The target was a STAS/SEC14 domain-containing protein from Cytophagales, possibly a single domain of the full protein. Its binding site was a cluster of loops mixing hydrophobic and charged side chains, and the binder was a nanobody. All structures and outcomes here were computed from models of the interface, and none was measured.

Target sequence: MTKELINPFGRVYLSIKEDSQNRLIYVNWMGYLTEENVKTGAKAYTQALADAGYNCVLNDTRLIIGSWDHSMDWVINEWAPSAAKAGLKRFAMLANPESFGESSASTFLNQLKSFEAKSFDNLETAKKWLAAYSTVK

Starting nanobody: QVQLQESGGGLVQPGGSLRLSCAASGSTFIPDIMGWYRQVPGKERELVATIFADGYAGFADSARGRFTISRGNAKNTVYLQMNNLKPEDTAVYYCWSISLEQGGKYTWGQGTQVTVSS

Co-folded model of the target and the binder:
Amino acid sequence: MTKELINPFGRVYLSIKEDSQNRLIYVNWMGYLTEENVKTGAKAYTQALADAGYNCVLNDTRLIIGSWDHSMDWVINEWAPSAAKAGLKRFAMLANPESFGESSASTFLNQLKSFEAKSFDNLETAKKWLAAYSTVK
Amino acid sequence: QVQLQESGGGLVQPGGSLRLSCAASGSTFIPDIMGWYRQVPGKERELVATIFADGYAGFADSARGRFTISRGNAKNTVYLQMNNLKPEDTAVYYCWSISLEQGGKYTWGQGTQVTVSS
């Protein structure tokens, strides 16, 4: 099942996919993101995680254009604790080291304390890391 | 493997125009994003313009209003139309692309020189 979030201009900015084979929520952000896009998207995929009973998110940021630093305080201080309460334990971030979003991703990972997170530039490596923690406990 | 070939650079007077082209080959997939970066010697590469597979385009502030970006009919070619060029637009212009189906890494062209000088 795939859910897509669309901005007022009709463009998809987030895709949320339940991956039952790997017991993870895969999310793929794309384009320029507003604060409202980030808040709405993060709440939506956190709900999908809770509804599925999964503990792992694969957060794909490789198609983000520009910085998402504008949302950093909310993501760290509001979203991350609530996501941990909803069951999030492992958060793999797919990031392009050459992208604008790389600086935001580094800041997030350095400040995050609510759950385990790592950055990857390879989808299969990220999936392997999540697989060690995706079992129901 | 996507390969990128730029063309259209050259010398132009201030206020003039150039059209850069970039052809992507080596894959049956349309890249998710294509676009242009530029680099002035001694500085980091900077974004100029992007275009998504669906035609959505974005521009750096320095390019907004003067440059346009488009894809060709097959969507494997991208064009940068540069109008009202200024000396500060002098740089090597690099085509780039990203495709998640190709591993999500940036692919770069070899670059084409644009020189704006009286």
């Amino acid at each position: 099942m795939t859910k897509e979030l669309i901005n007022p201009f009709g463009r998809v900015y987030l895709s949320i996919k339940e991956d039952s084979q790997n017991r993870l929520i895969y999310v793929n952000w794309m384009g320029y993101l507003t604060e409202e896009n980030v808040k709405t998207g993060a709440k939506a995929y956190t709900q999908a995680l809770a509804d599925a009973g999964y503990n792992c998110v694969l957060n794909d940021t490789r198609l983000i254009i520009g910085s998402w630093d504008h949302s950093m305080d909310w993501v760290i201080n509001e979203w991350a604790p609530s996501a941990a309460k909803a069951g999030l334990k492992r958060f793999a971030m797919l990031a392009n080291p050459e992208s604008f979003g790389e600086s935001s991703a580094s800041t997030f990972l350095n400040q995050l304390k609510s759950f385990e997170a790592k950055s990857f530039d390879n989808l299969e490596t990220a999936k392997k890391w999540l697989a060690a923690y995706s079992t129901v406990k | 493997q996507v390969q990128l070939q730029e063309s259209g650079g050259g010398l132009v007077q201030p206020g003039g125009s150039l059209r850069l082209s970039c052809a992507a080959s080596g894959s049956t997939f349309i890249p998710d994003i294509m676009g242009w970066y530029r680099q002035v010697p001694g500085k980091e590469r900077e974004l100029v313009a992007t275009i998504f597979a669906d035609g959505y385009a974005g521009f750096a502030d320095s390019a907004r209003g003067r440059f346009t970006i488009s894809r060709g009919n097959a969507k494997n070619t991208v064009y940068l139309q540069m109008n009202n060029l200024k000396p500060e637009d002098t740089a090597v212009y690099y085509c780039w692309s990203i495709s998640l189906e190709q591993g999500g890494k940036y692919t770069w062209g070899q670059g084409t020189q644009v020189t704006v000088s009286s």

Numbering runs sequentially along each chain, not by an antibody scheme. At the start, the binder's CDR1 lay against target Leu63 and Ile65, its CDR2 reached Arg11, Met30, Gly31 and Ile65, and its CDR3 met Arg62, Leu63, Asn96 and Ser99. Its framework touched target Glu98 and Phe100. Each step was made on the running best and compared with it.

The first step put proline in place of binder Leu100, a CDR3 residue that packed against target Arg62 and Leu63. Where this substitution was made, predicted affinity fell steeply, and it was discarded. The model could not dock the variant with confidence. Proline shortens the side chain and constrains the backbone, and either effect could have unsettled the loop.

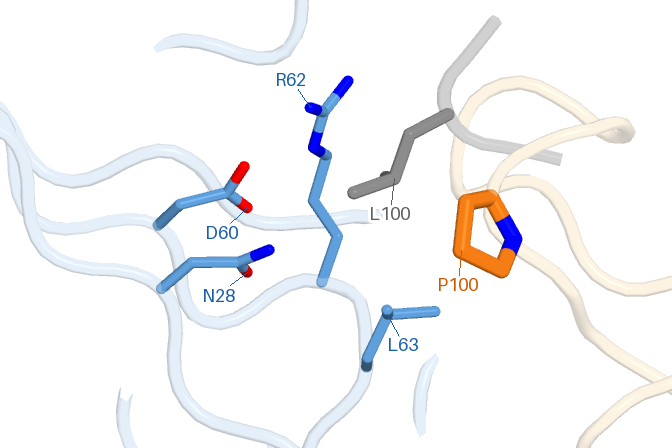
Proline in place of binder Leu100 near target Arg62 and Leu63, with the old side chain in gray, the new one in orange and target residues in blue. Each close-up shows one of several predicted models, with close polar atoms joined by dashes; some don't hold up in repeat predictions, and the text doesn't count them.

The second step put tryptophan in place of binder Thr50, in CDR2, which only grazed target Tyr32. The variant was predicted to bind more strongly, and it became the running best. Trp50 packed against target Ile65, and elsewhere binder Lys105 gained a salt bridge with target Asp121. The large indole ring likely covered hydrophobic surface that threonine could not reach.

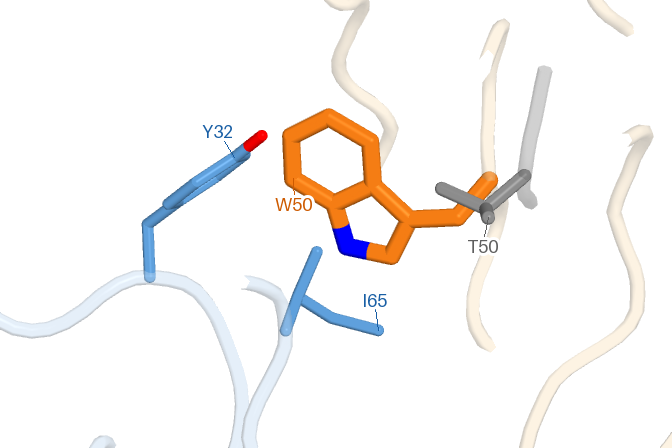
Tryptophan in place of binder Thr50, with target Tyr32 and Ile65.

The third step combined phenylalanine in place of binder Tyr56, in CDR2, with aspartate in place of binder Tyr106, in CDR3. Tyr56 had rested on target Arg11, and Tyr106 on Asn96 and Ser99. The pair was predicted to make the binder more potent at binding the target, and both were carried forward.

The pose shifted. Phe56 lay across target Phe9, Gly10 and Arg11, while Asp106 packed against Ser99 and Phe100 and hydrogen-bonded to the Phe100 backbone. Binder Leu47 moved from target Phe100 to Tyr32 and Ile65, and binder Trp96 also reached Ile65, though some other packing was lost. This step alone could not divide the credit between the substitutions.

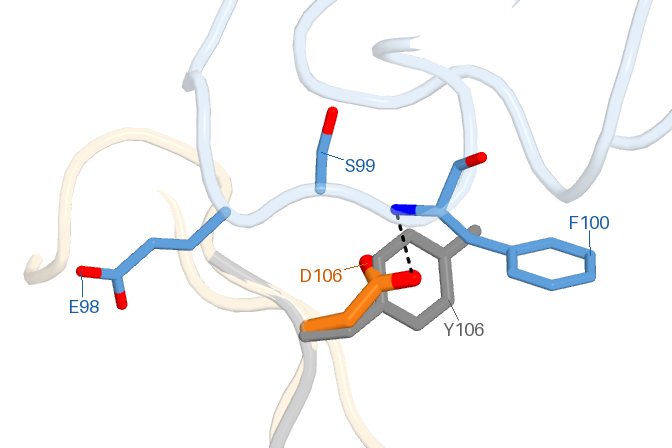
Aspartate in place of binder Tyr106, with target Glu98, Ser99 and Phe100 and the old binder laid onto the new pose.

The fourth step put tyrosine back in place of binder Phe56, the ring lying on target Phe9, Gly10 and Arg11. Versus the running best, this variant was modelled as much the weaker binder, and Phe56 stayed. No reliable pose emerged. Tyrosine had been accommodated in the earlier pose, so the shifted arrangement may have left its hydroxyl without room or a partner.

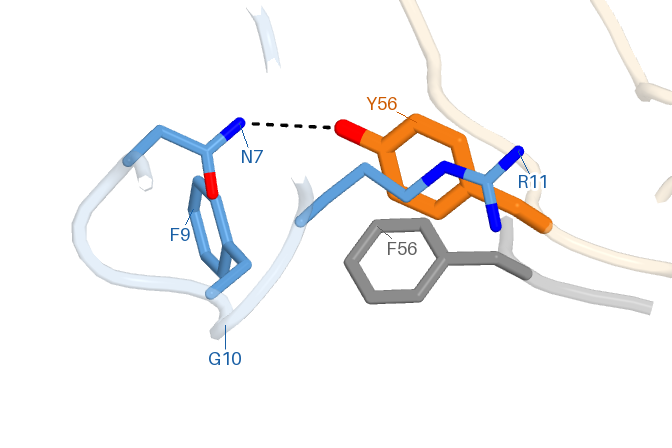
Tyrosine in place of binder Phe56, with target Asn7, Phe9, Gly10 and Arg11.

The fifth step put valine in place of binder Ile33, a CDR1 residue in contact with target Ile65. With this substitution, modelled affinity dropped sharply, and it was not kept. Valine still touched Ile65, and binder Arg45 and Phe52 gained packing. However, binder Phe56 left target Gly10, and binder Gln102 and Gly103 lost their backbone hydrogen bonds to target Asn96. Removing one methyl group may have altered how the whole nanobody sat.

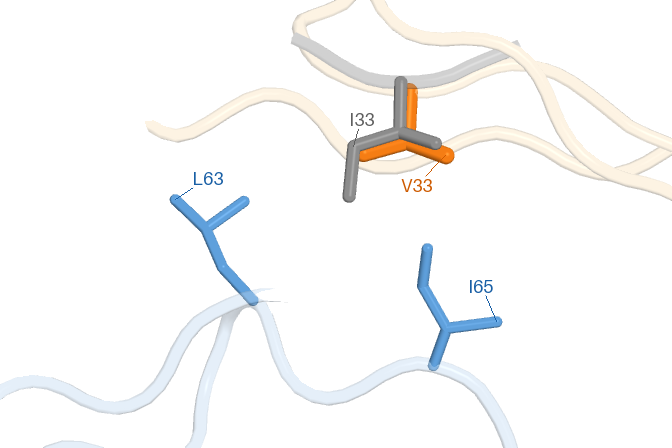
Valine in place of binder Ile33, with target Leu63 and Ile65.

The sixth step again put proline in place of binder Leu100, which still lay against target Arg62 and Leu63. The variant was expected to bind far less strongly and was dropped. As before, the model found no convincing placement, suggesting that proline suited this loop in neither background.

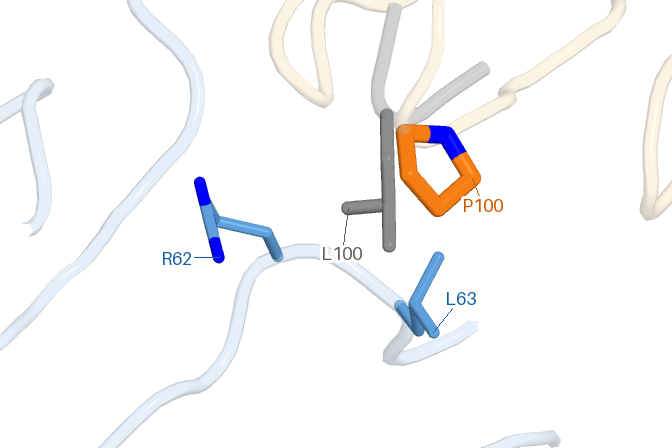
Proline in place of binder Leu100, with target Arg62 and Leu63.

The seventh step put glutamine in place of binder Ile98 and histidine in place of binder Gly103, both in CDR3. Ile98 had only brushed the target from Arg62 to Ile65, and the Gly103 backbone had hydrogen-bonded to target Asn96. Together they were predicted to leave the binder far less potent, and neither was kept. The pose became uncertain. Added polarity at 98 or lost glycine flexibility at 103 could have been responsible.

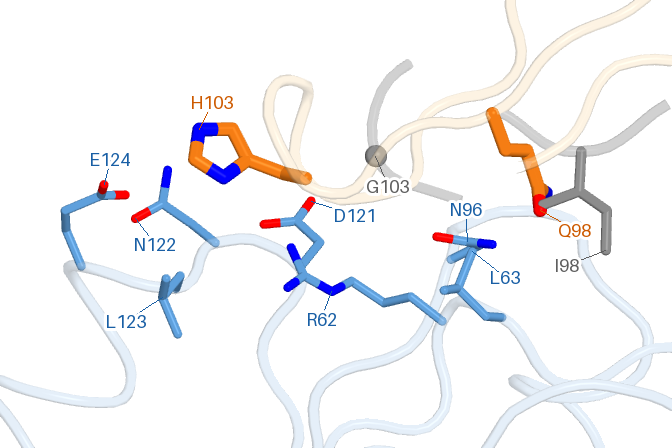
Glutamine in place of binder Ile98 and histidine in place of Gly103, with target Arg62, Leu63, Asn96 and Asp121 to Glu124.

The eighth step put lysine in place of binder Phe56, which covered target Phe9, Gly10 and Arg11. Against the running best, this was predicted to be a much weaker binder, and it was set aside. It could not be placed reliably. Lysine offered no flat face and would have brought a positive charge near target Arg11.

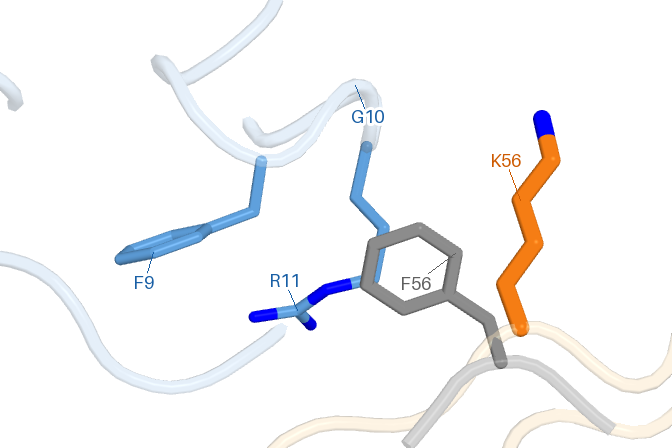
Lysine in place of binder Phe56, with target Phe9, Gly10 and Arg11.

The ninth step put glutamate in place of binder Phe52, a CDR2 residue then packed against target Arg11. Computed affinity fell a long way, so Phe52 remained. No dependable complex was modelled. Although glutamate can pair with arginine, this position seemingly depended more on the ring's broad surface than on an opposite charge.

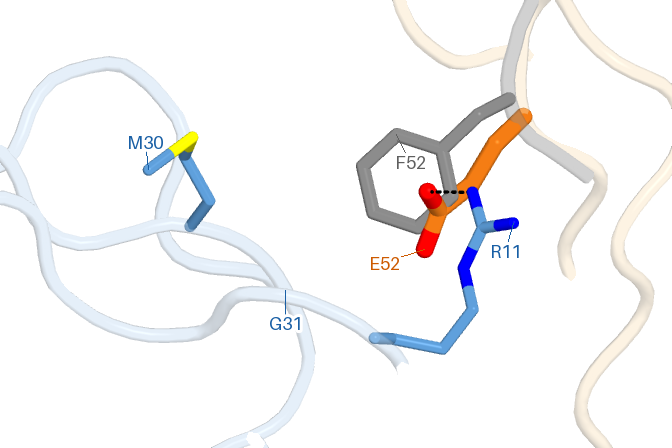
Glutamate in place of binder Phe52, with target Arg11, Met30 and Gly31.

The tenth step put tryptophan in place of binder Phe56, over the target's Phe9 to Arg11 loop. The variant was predicted to bind much less strongly and was rejected. It too lacked a trustworthy pose. Taken with the tyrosine result, this suggested that being aromatic was not enough, and that the space closely fitted a plain phenyl ring.

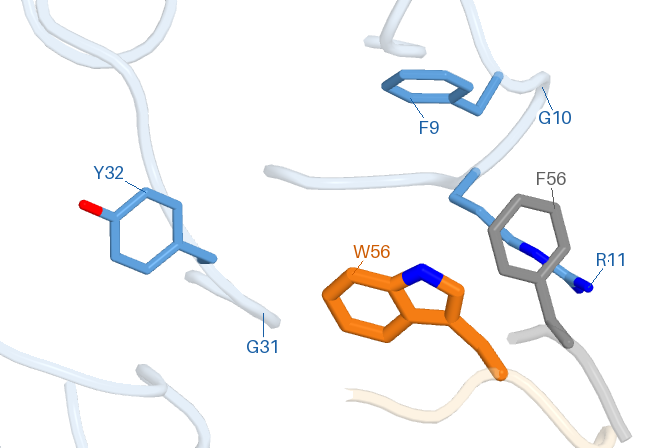
Tryptophan in place of binder Phe56, with target Phe9, Gly10, Arg11, Gly31 and Tyr32.

The eleventh step put threonine in place of binder Asp106, which touched target Ser99 and Phe100 and hydrogen-bonded to the Phe100 backbone. The substitution was predicted to render the binder more potent, giving a new running best. Thr106 kept the packing and hydrogen bond with Phe100 and added a backbone-to-backbone hydrogen bond with target Glu98. Binder Trp96 and Ile98 also closed onto target Phe100. Threonine probably supplied the polar contact without setting a negative charge beside that ring and Glu98.

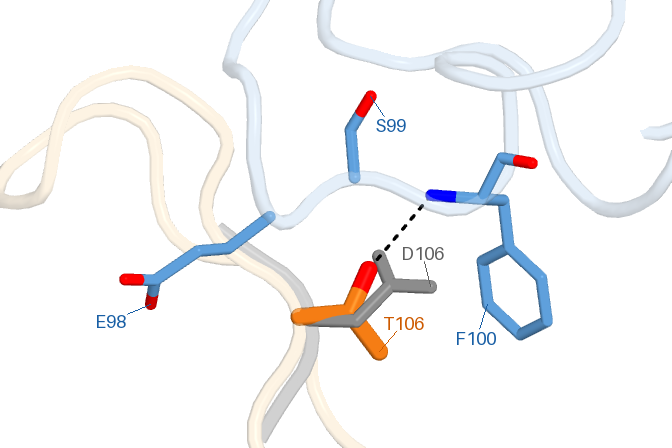
Threonine in place of binder Asp106, with target Glu98, Ser99 and Phe100.

The twelfth step put lysine in place of binder Asp54, a CDR2 residue that formed a salt bridge with target Arg11. Compared with the running best, this was expected to be the weaker binder, and Asp54 was retained. Lys54 made no lasting contact, while binder Leu47 lost target Tyr32 and binder Phe56 lost target Gly10. Reversing the charge likely turned attraction into repulsion.

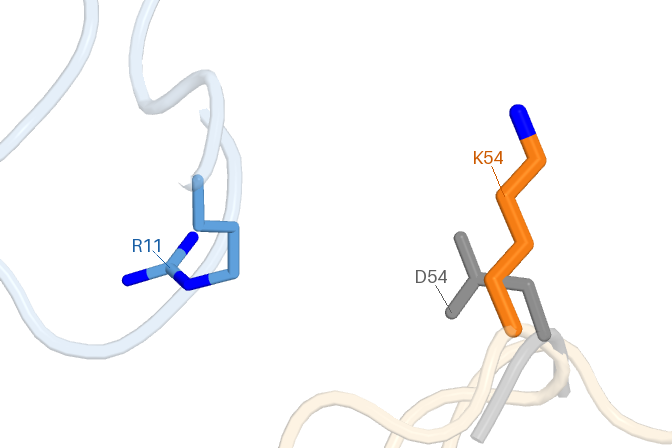
Lysine in place of binder Asp54, with target Arg11.

The thirteenth step put isoleucine in place of binder Gly104, in CDR3, which lightly touched target Arg62, Asn96 and Ser99. Predicted affinity dropped heavily, and the glycine stayed. The model settled on no clear pose. The loop may have needed a backbone shape, or a close approach, that a side chain would hinder.

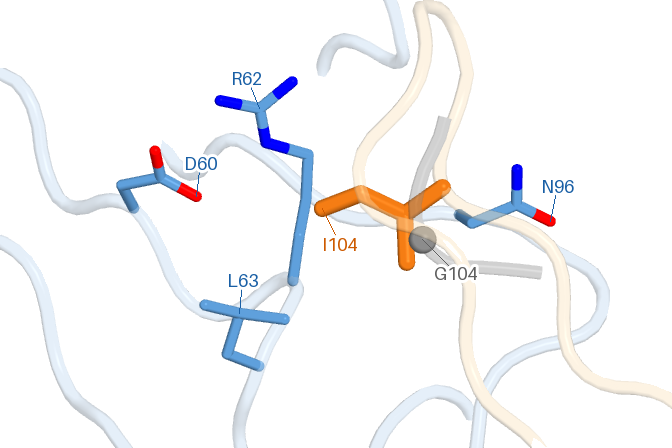
Isoleucine in place of binder Gly104, with target Asp60, Arg62, Leu63 and Asn96 and the variant laid onto the earlier design's pose.

The fourteenth step put leucine in place of binder Ile33, by then packed against both target Leu63 and Ile65. The variant was computed to bind far less strongly and was not adopted. Leucine kept both contacts, and binder Phe52 gained target Gly31, but binder Leu47 lost target Tyr32 and Ile65, and binder Phe56 lost Gly10. As with valine, the losses lay elsewhere, hinting that isoleucine's exact shape helped seat the interface.

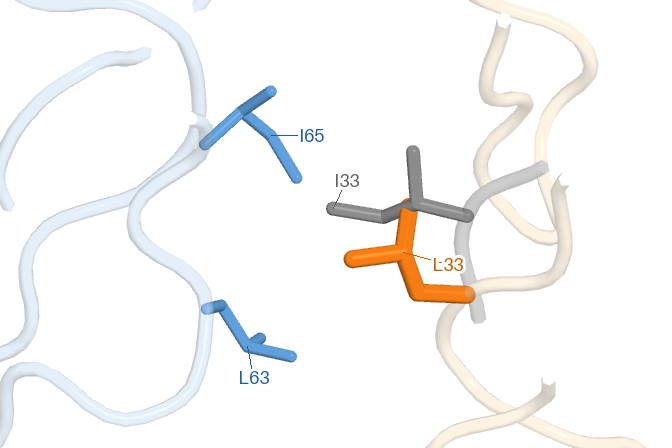
Leucine in place of binder Ile33, with target Leu63 and Ile65.

The fifteenth step put leucine in place of binder Phe56 and asparagine in place of binder Gly104. The ring had spanned target Phe9 to Arg11, and the glycine had skimmed Arg62, Asn96 and Ser99. The pair was expected to make the binder far less potent, and both were discarded. Leu56 reached only Phe9. Asn104 hydrogen-bonded to target Asn28 and Asp60 and packed against Leu63, but binder Asp32 and Ile33 lost Leu63, and binder Leu47 lost target Tyr32. The new contacts apparently did not repay the lost packing, though neither substitution could be blamed alone.

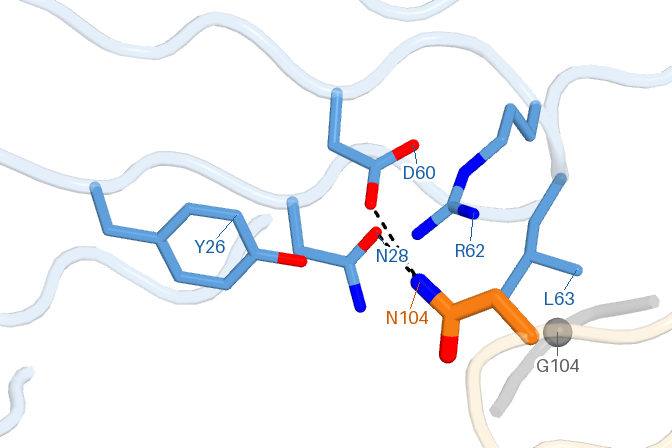
Asparagine in place of binder Gly104, with target Tyr26, Asn28, Asp60, Arg62 and Leu63 and the old binder laid onto the new pose.

The sixteenth step put lysine in place of binder Ile98 and arginine in place of binder Lys105, both in CDR3. Ile98 had rested on target Phe100, and Lys105 had formed a salt bridge with target Glu98. Versus the running best, the variant was predicted to be much the weaker binder, and it was not kept. Lys98 left Phe100 to pack against target Leu63 and hydrogen-bond to the Arg62 backbone. Arg105 preserved the salt bridge and also touched target Pro97. Binder Phe56 lost target Gly10, and the backbone bonds from binder Gln102 and Gly103 to target Asn96 disappeared. CDR3 may have been displaced, but the two substitutions were not separated.

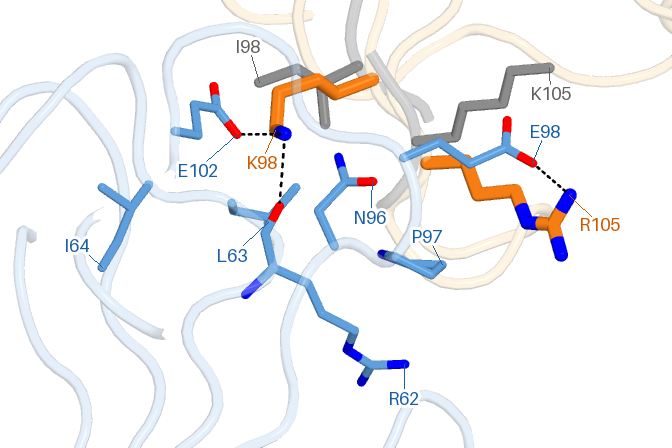
Lysine in place of binder Ile98 and arginine in place of Lys105, with target Arg62 to Ile64, Asn96 to Glu98, and Glu102.

The best design overall came from the eleventh step, with tryptophan in place of Thr50, phenylalanine in place of Tyr56 and threonine in place of Tyr106. It was predicted to bind far better than the starting nanobody, through a confidently modelled interface.

Final nanobody: QVQLQESGGGLVQPGGSLRLSCAASGSTFIPDIMGWYRQVPGKERELVAWIFADGFAGFADSARGRFTISRGNAKNTVYLQMNNLKPEDTAVYYCWSISLEQGGKTTWGQGTQVTVSS

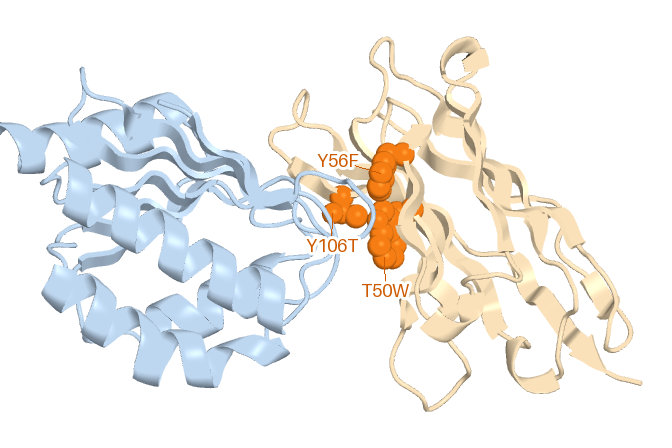
The whole final complex, with the target in pale blue, the binder in pale orange and the side chains that differ from the start as orange spheres.

For this target, the predictions favored close hydrophobic cover of the loops. Target Tyr32, Leu63 and Ile65 were served by a large ring at binder position 50, isoleucine specifically at 33, and Leu47 and Leu100. Target Phe9 to Arg11 was best met by phenylalanine at binder 56, with another phenylalanine at 52 and an acidic residue at 54 facing the arginine. Around target Phe100, the favored binder had Tyr37, Trp96, Ile98 and Trp108, with a small, neutral hydrogen-bonding threonine at 106. Its Lys105 paired with target Glu98, and the backbone of its Gln102 and Gly103 held target Asn96.

The predictions disfavored positive charge near target Arg11, glutamate at binder 52, proline at 100, and even close relatives of Ile33 and Phe56. They also argued against replacing the glycines at 103 and 104 or making 98 polar, although the evidence at 98 and 103 came only from paired substitutions.